# Minibinder variants against a Pasteurellaceae plasmid maintenance system killer protein

The binder covers a mostly helical surface of its target, the plasmid maintenance system killer protein from Pasteurellaceae. This surface runs from a group of basic residues, past a pair of glutamines, to a more hydrophobic patch around a phenylalanine.

Target sequence: MIMHFACPDTKRFFNGERFVRFISCERLAIRKLQQLNAATSLEFLTKLPNNKLETTLYNHVSYYNLKINEQWSLLFLWDHNSPTDVKLVDMKEV

Starting minibinder, 66 residues: SPDEKILNFLKIQVDNPELDYTIEEMKTAFSFISPETQRRVLIYTYERRKGKEELLEILLKVAASN

A model of the two together, with the target as the first chain:
Amino acid sequence: MIMHFACPDTKRFFNGERFVRFISCERLAIRKLQQLNAATSLEFLTKLPNNKLETTLYNHVSYYNLKINEQWSLLFLWDHNSPTDVKLVDMKEV
Amino acid sequence: SPDEKILNFLKIQVDNPELDYTIEEMKTAFSFISPETQRRVLIYTYERRKGKEELLEILLKVAASN
Repeated sequence: MIMHFACPDTKRFFNGERFVRFISCERLAIRKLQQLNAATSLEFLTKLPNNKLETTLYNHVSYYNLKINEQWSLLFLWDHNSPTDVKLVDMKEV
Repeated sequence: SPDEKILNFLKIQVDNPELDYTIEEMKTAFSFISPETQRRVLIYTYERRKGKEELLEILLKVAASN
């Protein structure tokens, strides 16, 4: 279960609010957020088909990067078998 | 519980076919849960089996191989 969102927009988006800036990735981003919310291990995420899980330096912290498409990723930290500090990020602005 | 989180994920996919889940995604997630929780997913899917006969058949095969 996602224990913490890094920003209010990502939390509102996960809870069903629509955002113009997320429209191009909305369907796939919601699917990946649902996978992330179900995850109790990183293995669960890596075993799911078509998942690319990498690490990315963001604000001087090494984040897990679950890729959505060429532009969008889910960045998160991992604590006590749960994703934390979850944010939907435009990687062109990183 | 870990099984309950994955169970809820699977139920969401069964209840919302417009989410365009893949059979392989469902099969993989199903393989992560215990036989007891697998039986609960099978019952849930069977009760909602209209248009999901292929999914149900594949999940039954995974459960039988345990």

In the starting design, binder helix 1 lies against target Q34, Q35, A38, T40 and F44. The following loop reaches target R27, and helix 2 spans from target R31 to the patch formed by F44, K47, L48 and P49. All structures and binding effects here are computed, so they are plausible estimates rather than measurements.

Changes always refer to binder residues. Each mutant is made from, and compared with, the reference: the best design up to that point.

1. E24I ranks lower than the starting design, which stays the reference. Glutamate and isoleucine at this helix 2 position both rest against target P49. The more hydrophobic side chain finds no new partner, and the contacts do not explain the drop.

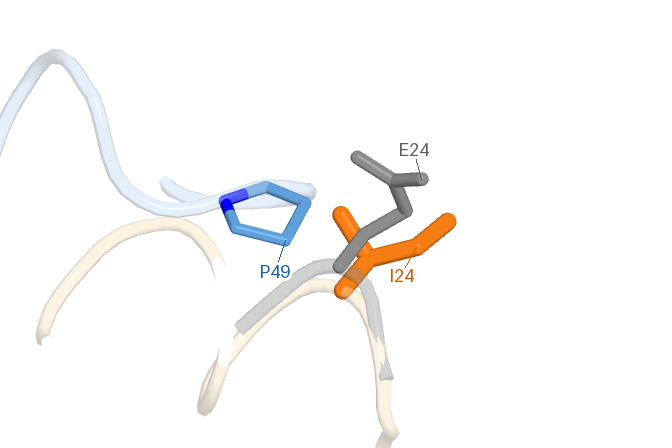
E24I beside target P49, with the old side chain in gray, the new one in orange and the target residue in blue. Dashes in these pictures mark polar contacts in a single prediction; the text counts only contacts that most of the models share.

2. I6M is predicted to impair binding severely. In helix 1, I6 lies against target F44, whereas the methionine mutant cannot be placed reliably on the target. Both residues are hydrophobic, so the compact, branched shape of isoleucine may be what suits this spot.

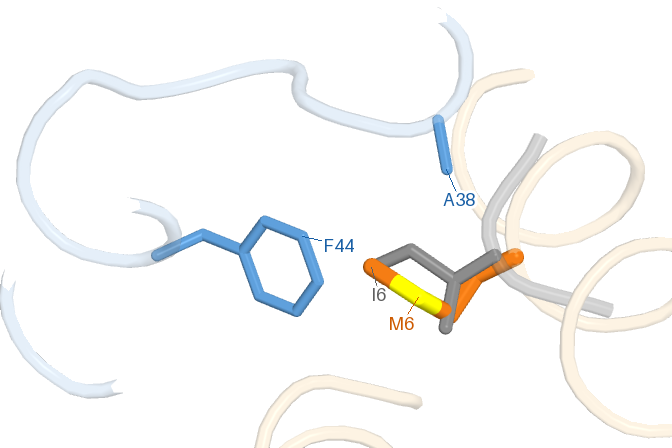
I6M with target A38 and F44.

3. I12S ranks far lower. I12, in helix 1, only grazes target Q34, yet with serine the binding arrangement becomes uncertain. So marginal a contact hardly explains the effect. Isoleucine may instead support the binder's own fold in a way that a small polar residue cannot.

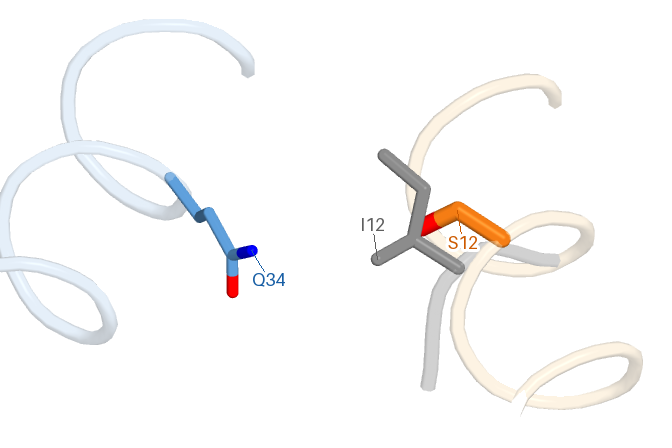
I12S with target Q34.

4. With F32M, predicted binding is reduced. F32, in helix 2, sits against target E43, F44 and K47, and methionine keeps only F44 and K47. The hydrogen bond from binder Q13 to target Q34 also disappears, as does the contact of binder A29 with F44. A flexible chain probably fills this patch less well than a broad aromatic ring.

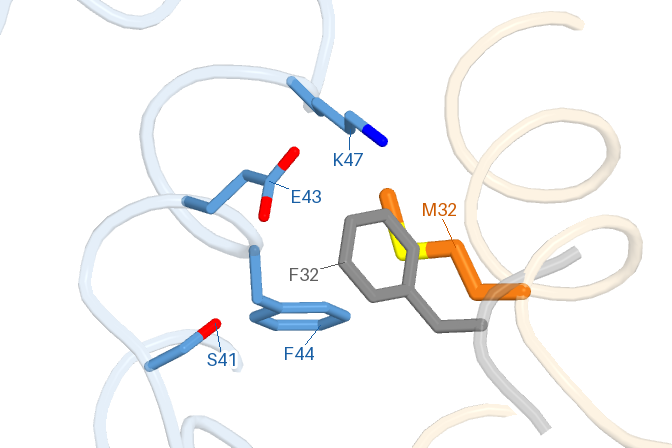
F32M with target S41, E43, F44 and K47.

5. L19T is predicted to be neutral and is not carried forward. In the loop, L19 brushes target R31 and Q34, while threonine has no consistent target contact. Neighbouring binder D20 gains a backbone hydrogen bond to R31. The leucine side chain seems to contribute little in this reference, or the new bond may offset its loss.

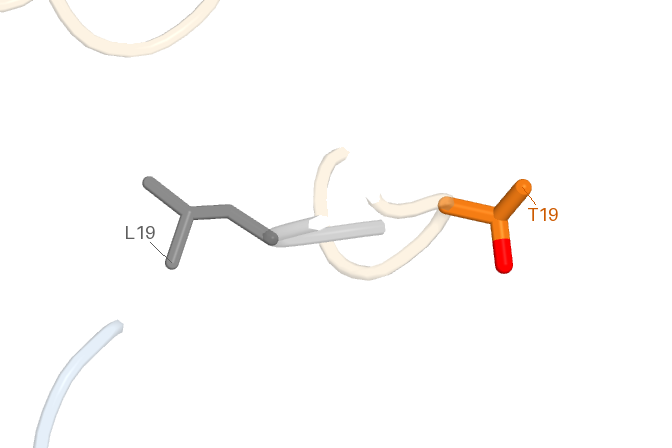
L19T with the old binder laid onto the new pose and no target residue near enough to draw.

6. F32L is predicted to be strongly deleterious. Where phenylalanine meets target E43, F44 and K47, leucine leaves the binder without a dependable position on the target. Together with F32M, this suggests that hydrophobicity alone is insufficient here, and that the ring's reach and flat face matter.

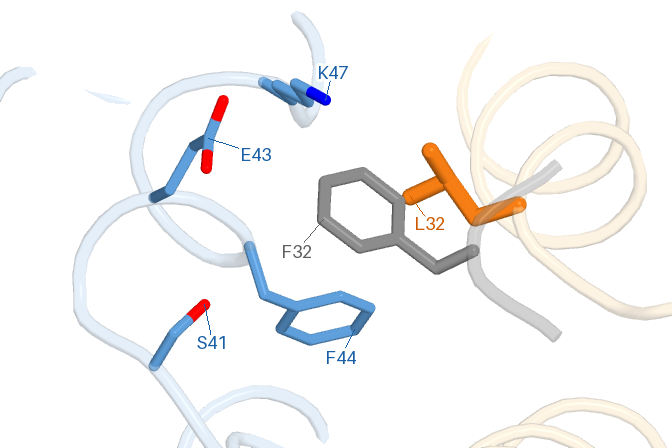
F32L with target S41, E43, F44 and K47.

7. F9Y is predicted to improve binding and becomes the reference. Tyrosine keeps this helix 1 ring against target Q34, Q35 and A38 and adds a hydrogen bond to Q35. Binder L19 and D20 gain backbone hydrogen bonds to target R31, although binder Q13 loses its bond to Q34. A ring with a hydroxyl group plausibly suits a site lined with glutamine amides.

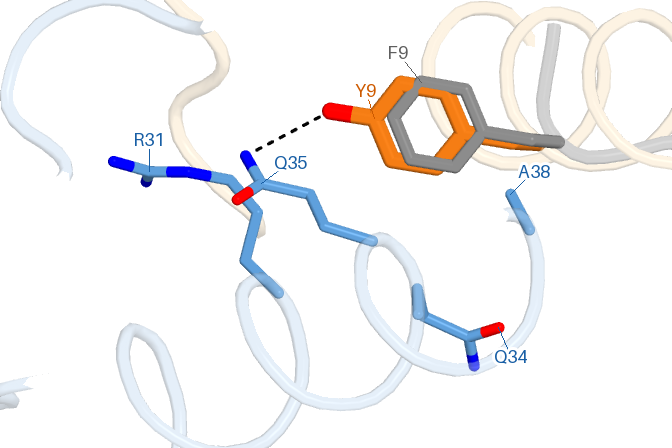
F9Y with target R31, Q34, Q35 and A38.

8. I58A ranks higher and joins F9Y in the reference. Position 58 lies in helix 4, and neither isoleucine nor alanine makes a persistent contact with the target. The contacts therefore do not explain the gain, which may arise within the binder's own fold.

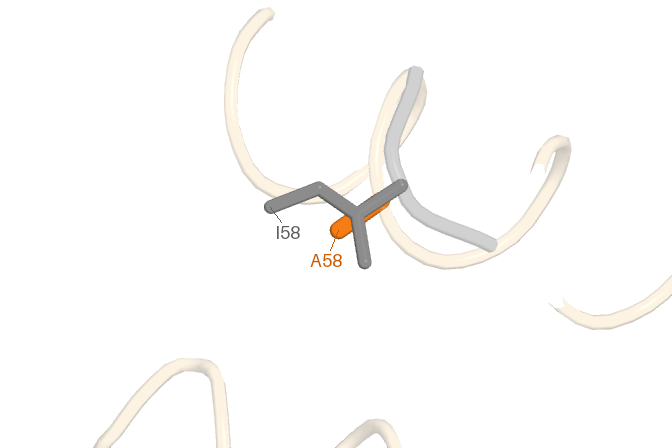
I58A, with no target residue close enough to show.

9. E25M is predicted to impair binding. In the reference, E25 in helix 2 forms salt bridges with target R31 and K32 and touches P49. Methionine lies against R31 and P49 but cannot pair with a charge. The hydrogen bonds from binder Y9 to target Q35 and from the binder L19 backbone to R31 are also lost. The acidic group probably helps align the binder on this basic patch.

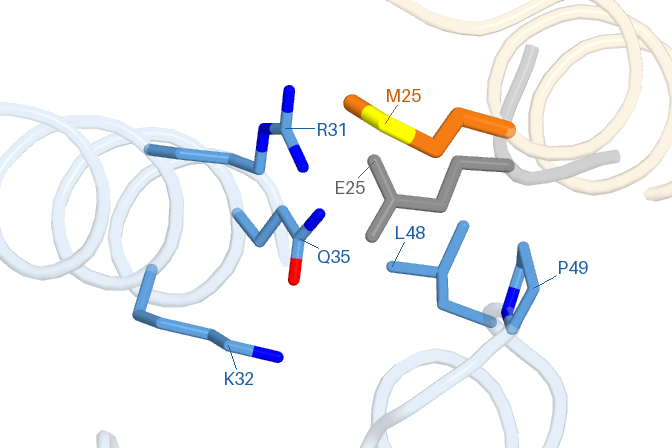
E25M with target R31, K32, Q35, L48 and P49.

10. D20G is predicted to be beneficial, and the reference now carries F9Y, I58A and D20G. This loop position gives up its salt bridge with target R27 but keeps its backbone hydrogen bond to R31. The lost contact does not explain a gain. Glycine allows backbone angles that other residues disfavour, so the loop may settle against R31 with less strain.

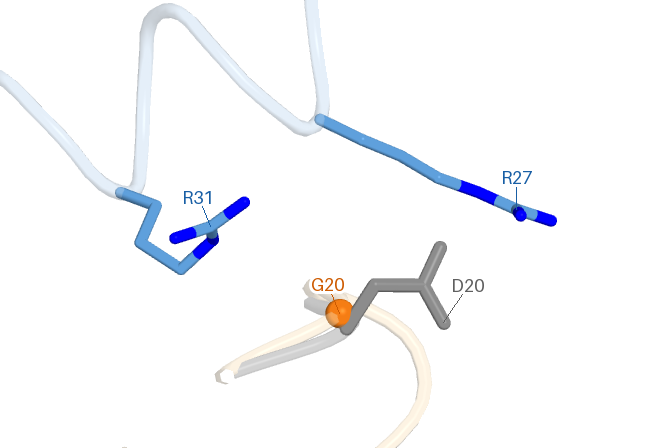
D20G with target R27 and R31.

11. K5T ranks lower. In helix 1, K5 stretches across target M1, A38 and T40. Threonine still touches A38 and forms a hydrogen bond to its backbone, but no longer reaches M1 or T40. The new bond apparently does not make up for the surface that the longer side chain covers.

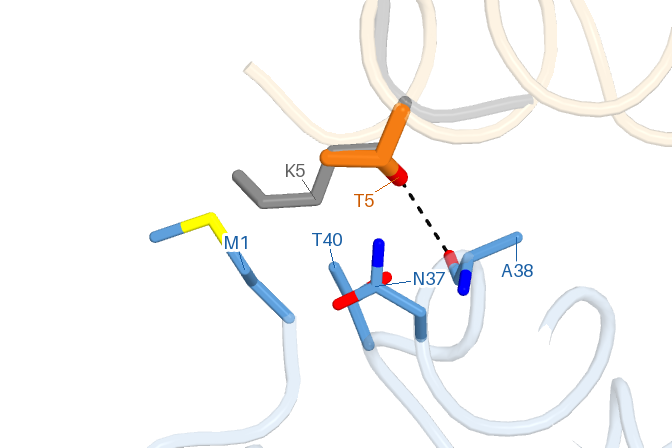
K5T with target M1, N37, A38 and T40.

12. With G20W, predicted binding is greatly reduced. Tryptophan retains the backbone hydrogen bond to target R31 and also leans against that residue. However, binder L19 loses both its contact with target I30 and its backbone bond to R31, and binder E24 parts from target P49. The bulky ring probably displaces the loop, costing more than it adds.

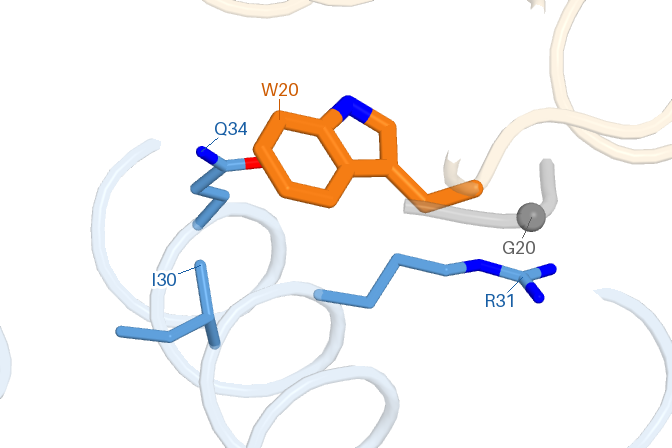
G20W with target I30, R31 and Q34.

13. K5R is predicted to be deleterious. Arginine preserves the positive charge and the contacts with target M1, A38 and T40, and adds a hydrogen bond to the backbone of target A39. These contacts offer no reason for the decline. As with K5T, an added hydrogen bond does not bring a higher rank.

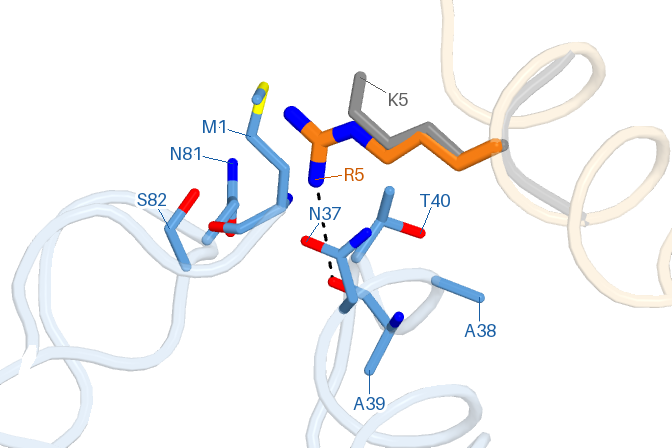
K5R with nearby target residues including M1, A38, A39 and T40.

14. L19E ranks lower. In this reference, L19 rests on target I30 and its backbone bonds to R31. With glutamate, these give way to a backbone hydrogen bond to target R27, and binder K5 loses touch with target T40. Since threonine is tolerated in the starting design, the cost may come from a negative charge redirecting the loop, or from losing contacts that leucine has since acquired.

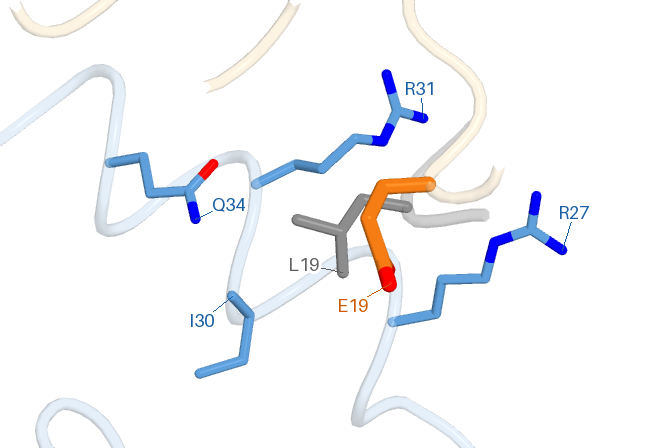
L19E with target R27, I30, R31 and Q34.

15. E36R leaves predicted binding essentially unchanged, and the reference keeps glutamate. Neither residue at this helix 3 position engages the target consistently, which probably explains why even a charge reversal is tolerated.

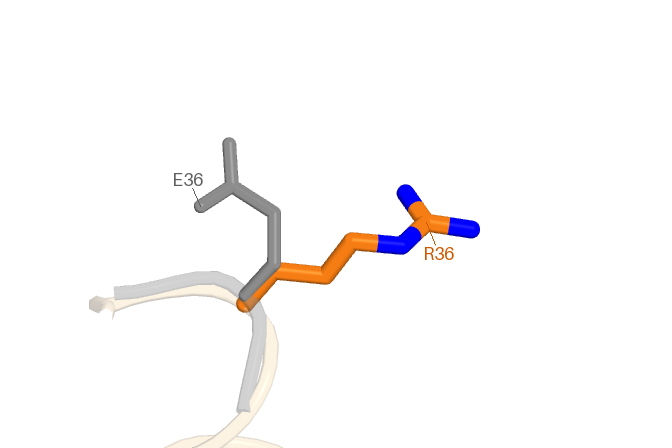
E36R, with no target residue near enough to draw.

16. G20E is predicted to impair binding. The backbone hydrogen bond to target R31 persists, and glutamate gains no salt bridge despite the nearby arginines. The contacts alone do not account for the result. With aspartate, tryptophan and glutamate all ranking below glycine, the loop may fit best with no side chain here.

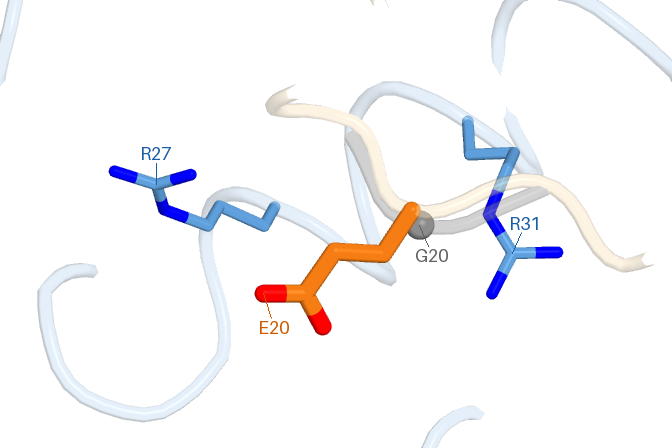
G20E with target R27 and R31.

17. I6R ranks far lower. Arginine keeps the contact with target F44 and adds a hydrogen bond to target T40, while binder K5 loses its contact with T40. As with I6M, a long, flexible side chain seems a poor substitute for isoleucine, and a charge beside the hydrophobic F44 may add to the cost.

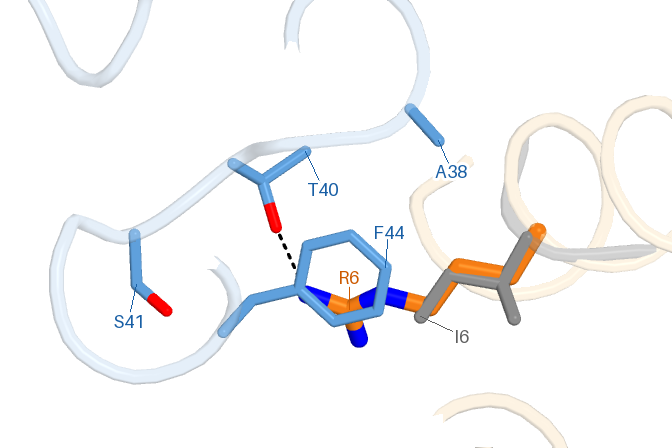
I6R with target A38, T40, S41 and F44.

The best design overall carries F9Y, D20G and I58A. It ranks far higher than the starting design, and its interface is predicted with confidence.

Final sequence: SPDEKILNYLKIQVDNPELGYTIEEMKTAFSFISPETQRRVLIYTYERRKGKEELLEALLKVAASN

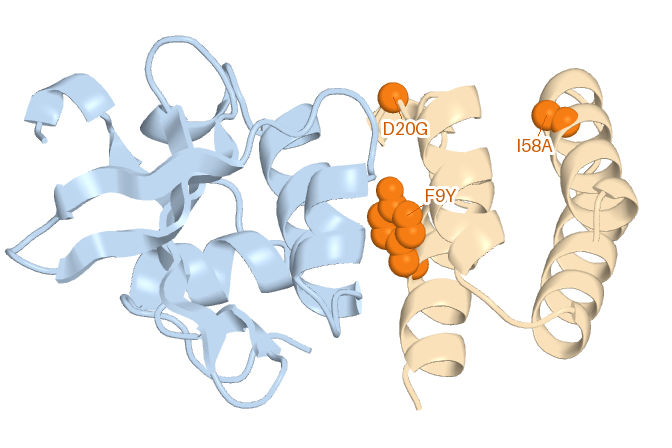
The whole final complex, with the target in pale blue, the binder in pale orange and the side chains that differ from the start as orange spheres.

Against this target, the predictions favor closely fitted hydrophobic side chains around target F44: isoleucine at binder position 6 and phenylalanine at 32, with binder T28 and A29 covering the same patch. At target Q34 and Q35, they favor tyrosine at position 9, which both packs and hydrogen bonds. Binder Q13 also bonds to Q34 in the final design. Lysine is the best of the residues tried at position 5, where it spans target M1, A38 and T40.

Around target R31, the predictions favor glutamate at binder position 25 for a salt bridge, and a loop that bonds through its backbone, with glycine at 20 and leucine at 19 lying against target I30. They also favor isoleucine at 12 and alanine at 58, although neither makes much contact with the target. Substitutions to avoid are long, flexible side chains at 6, non-aromatic ones at 32, serine at 12, glutamate at 19, bulky or acidic residues at 20, isoleucine at 24 and loss of the charge at 25. An extra hydrogen bond is not in itself enough to raise a design's rank, as the changes at positions 5 and 6 show.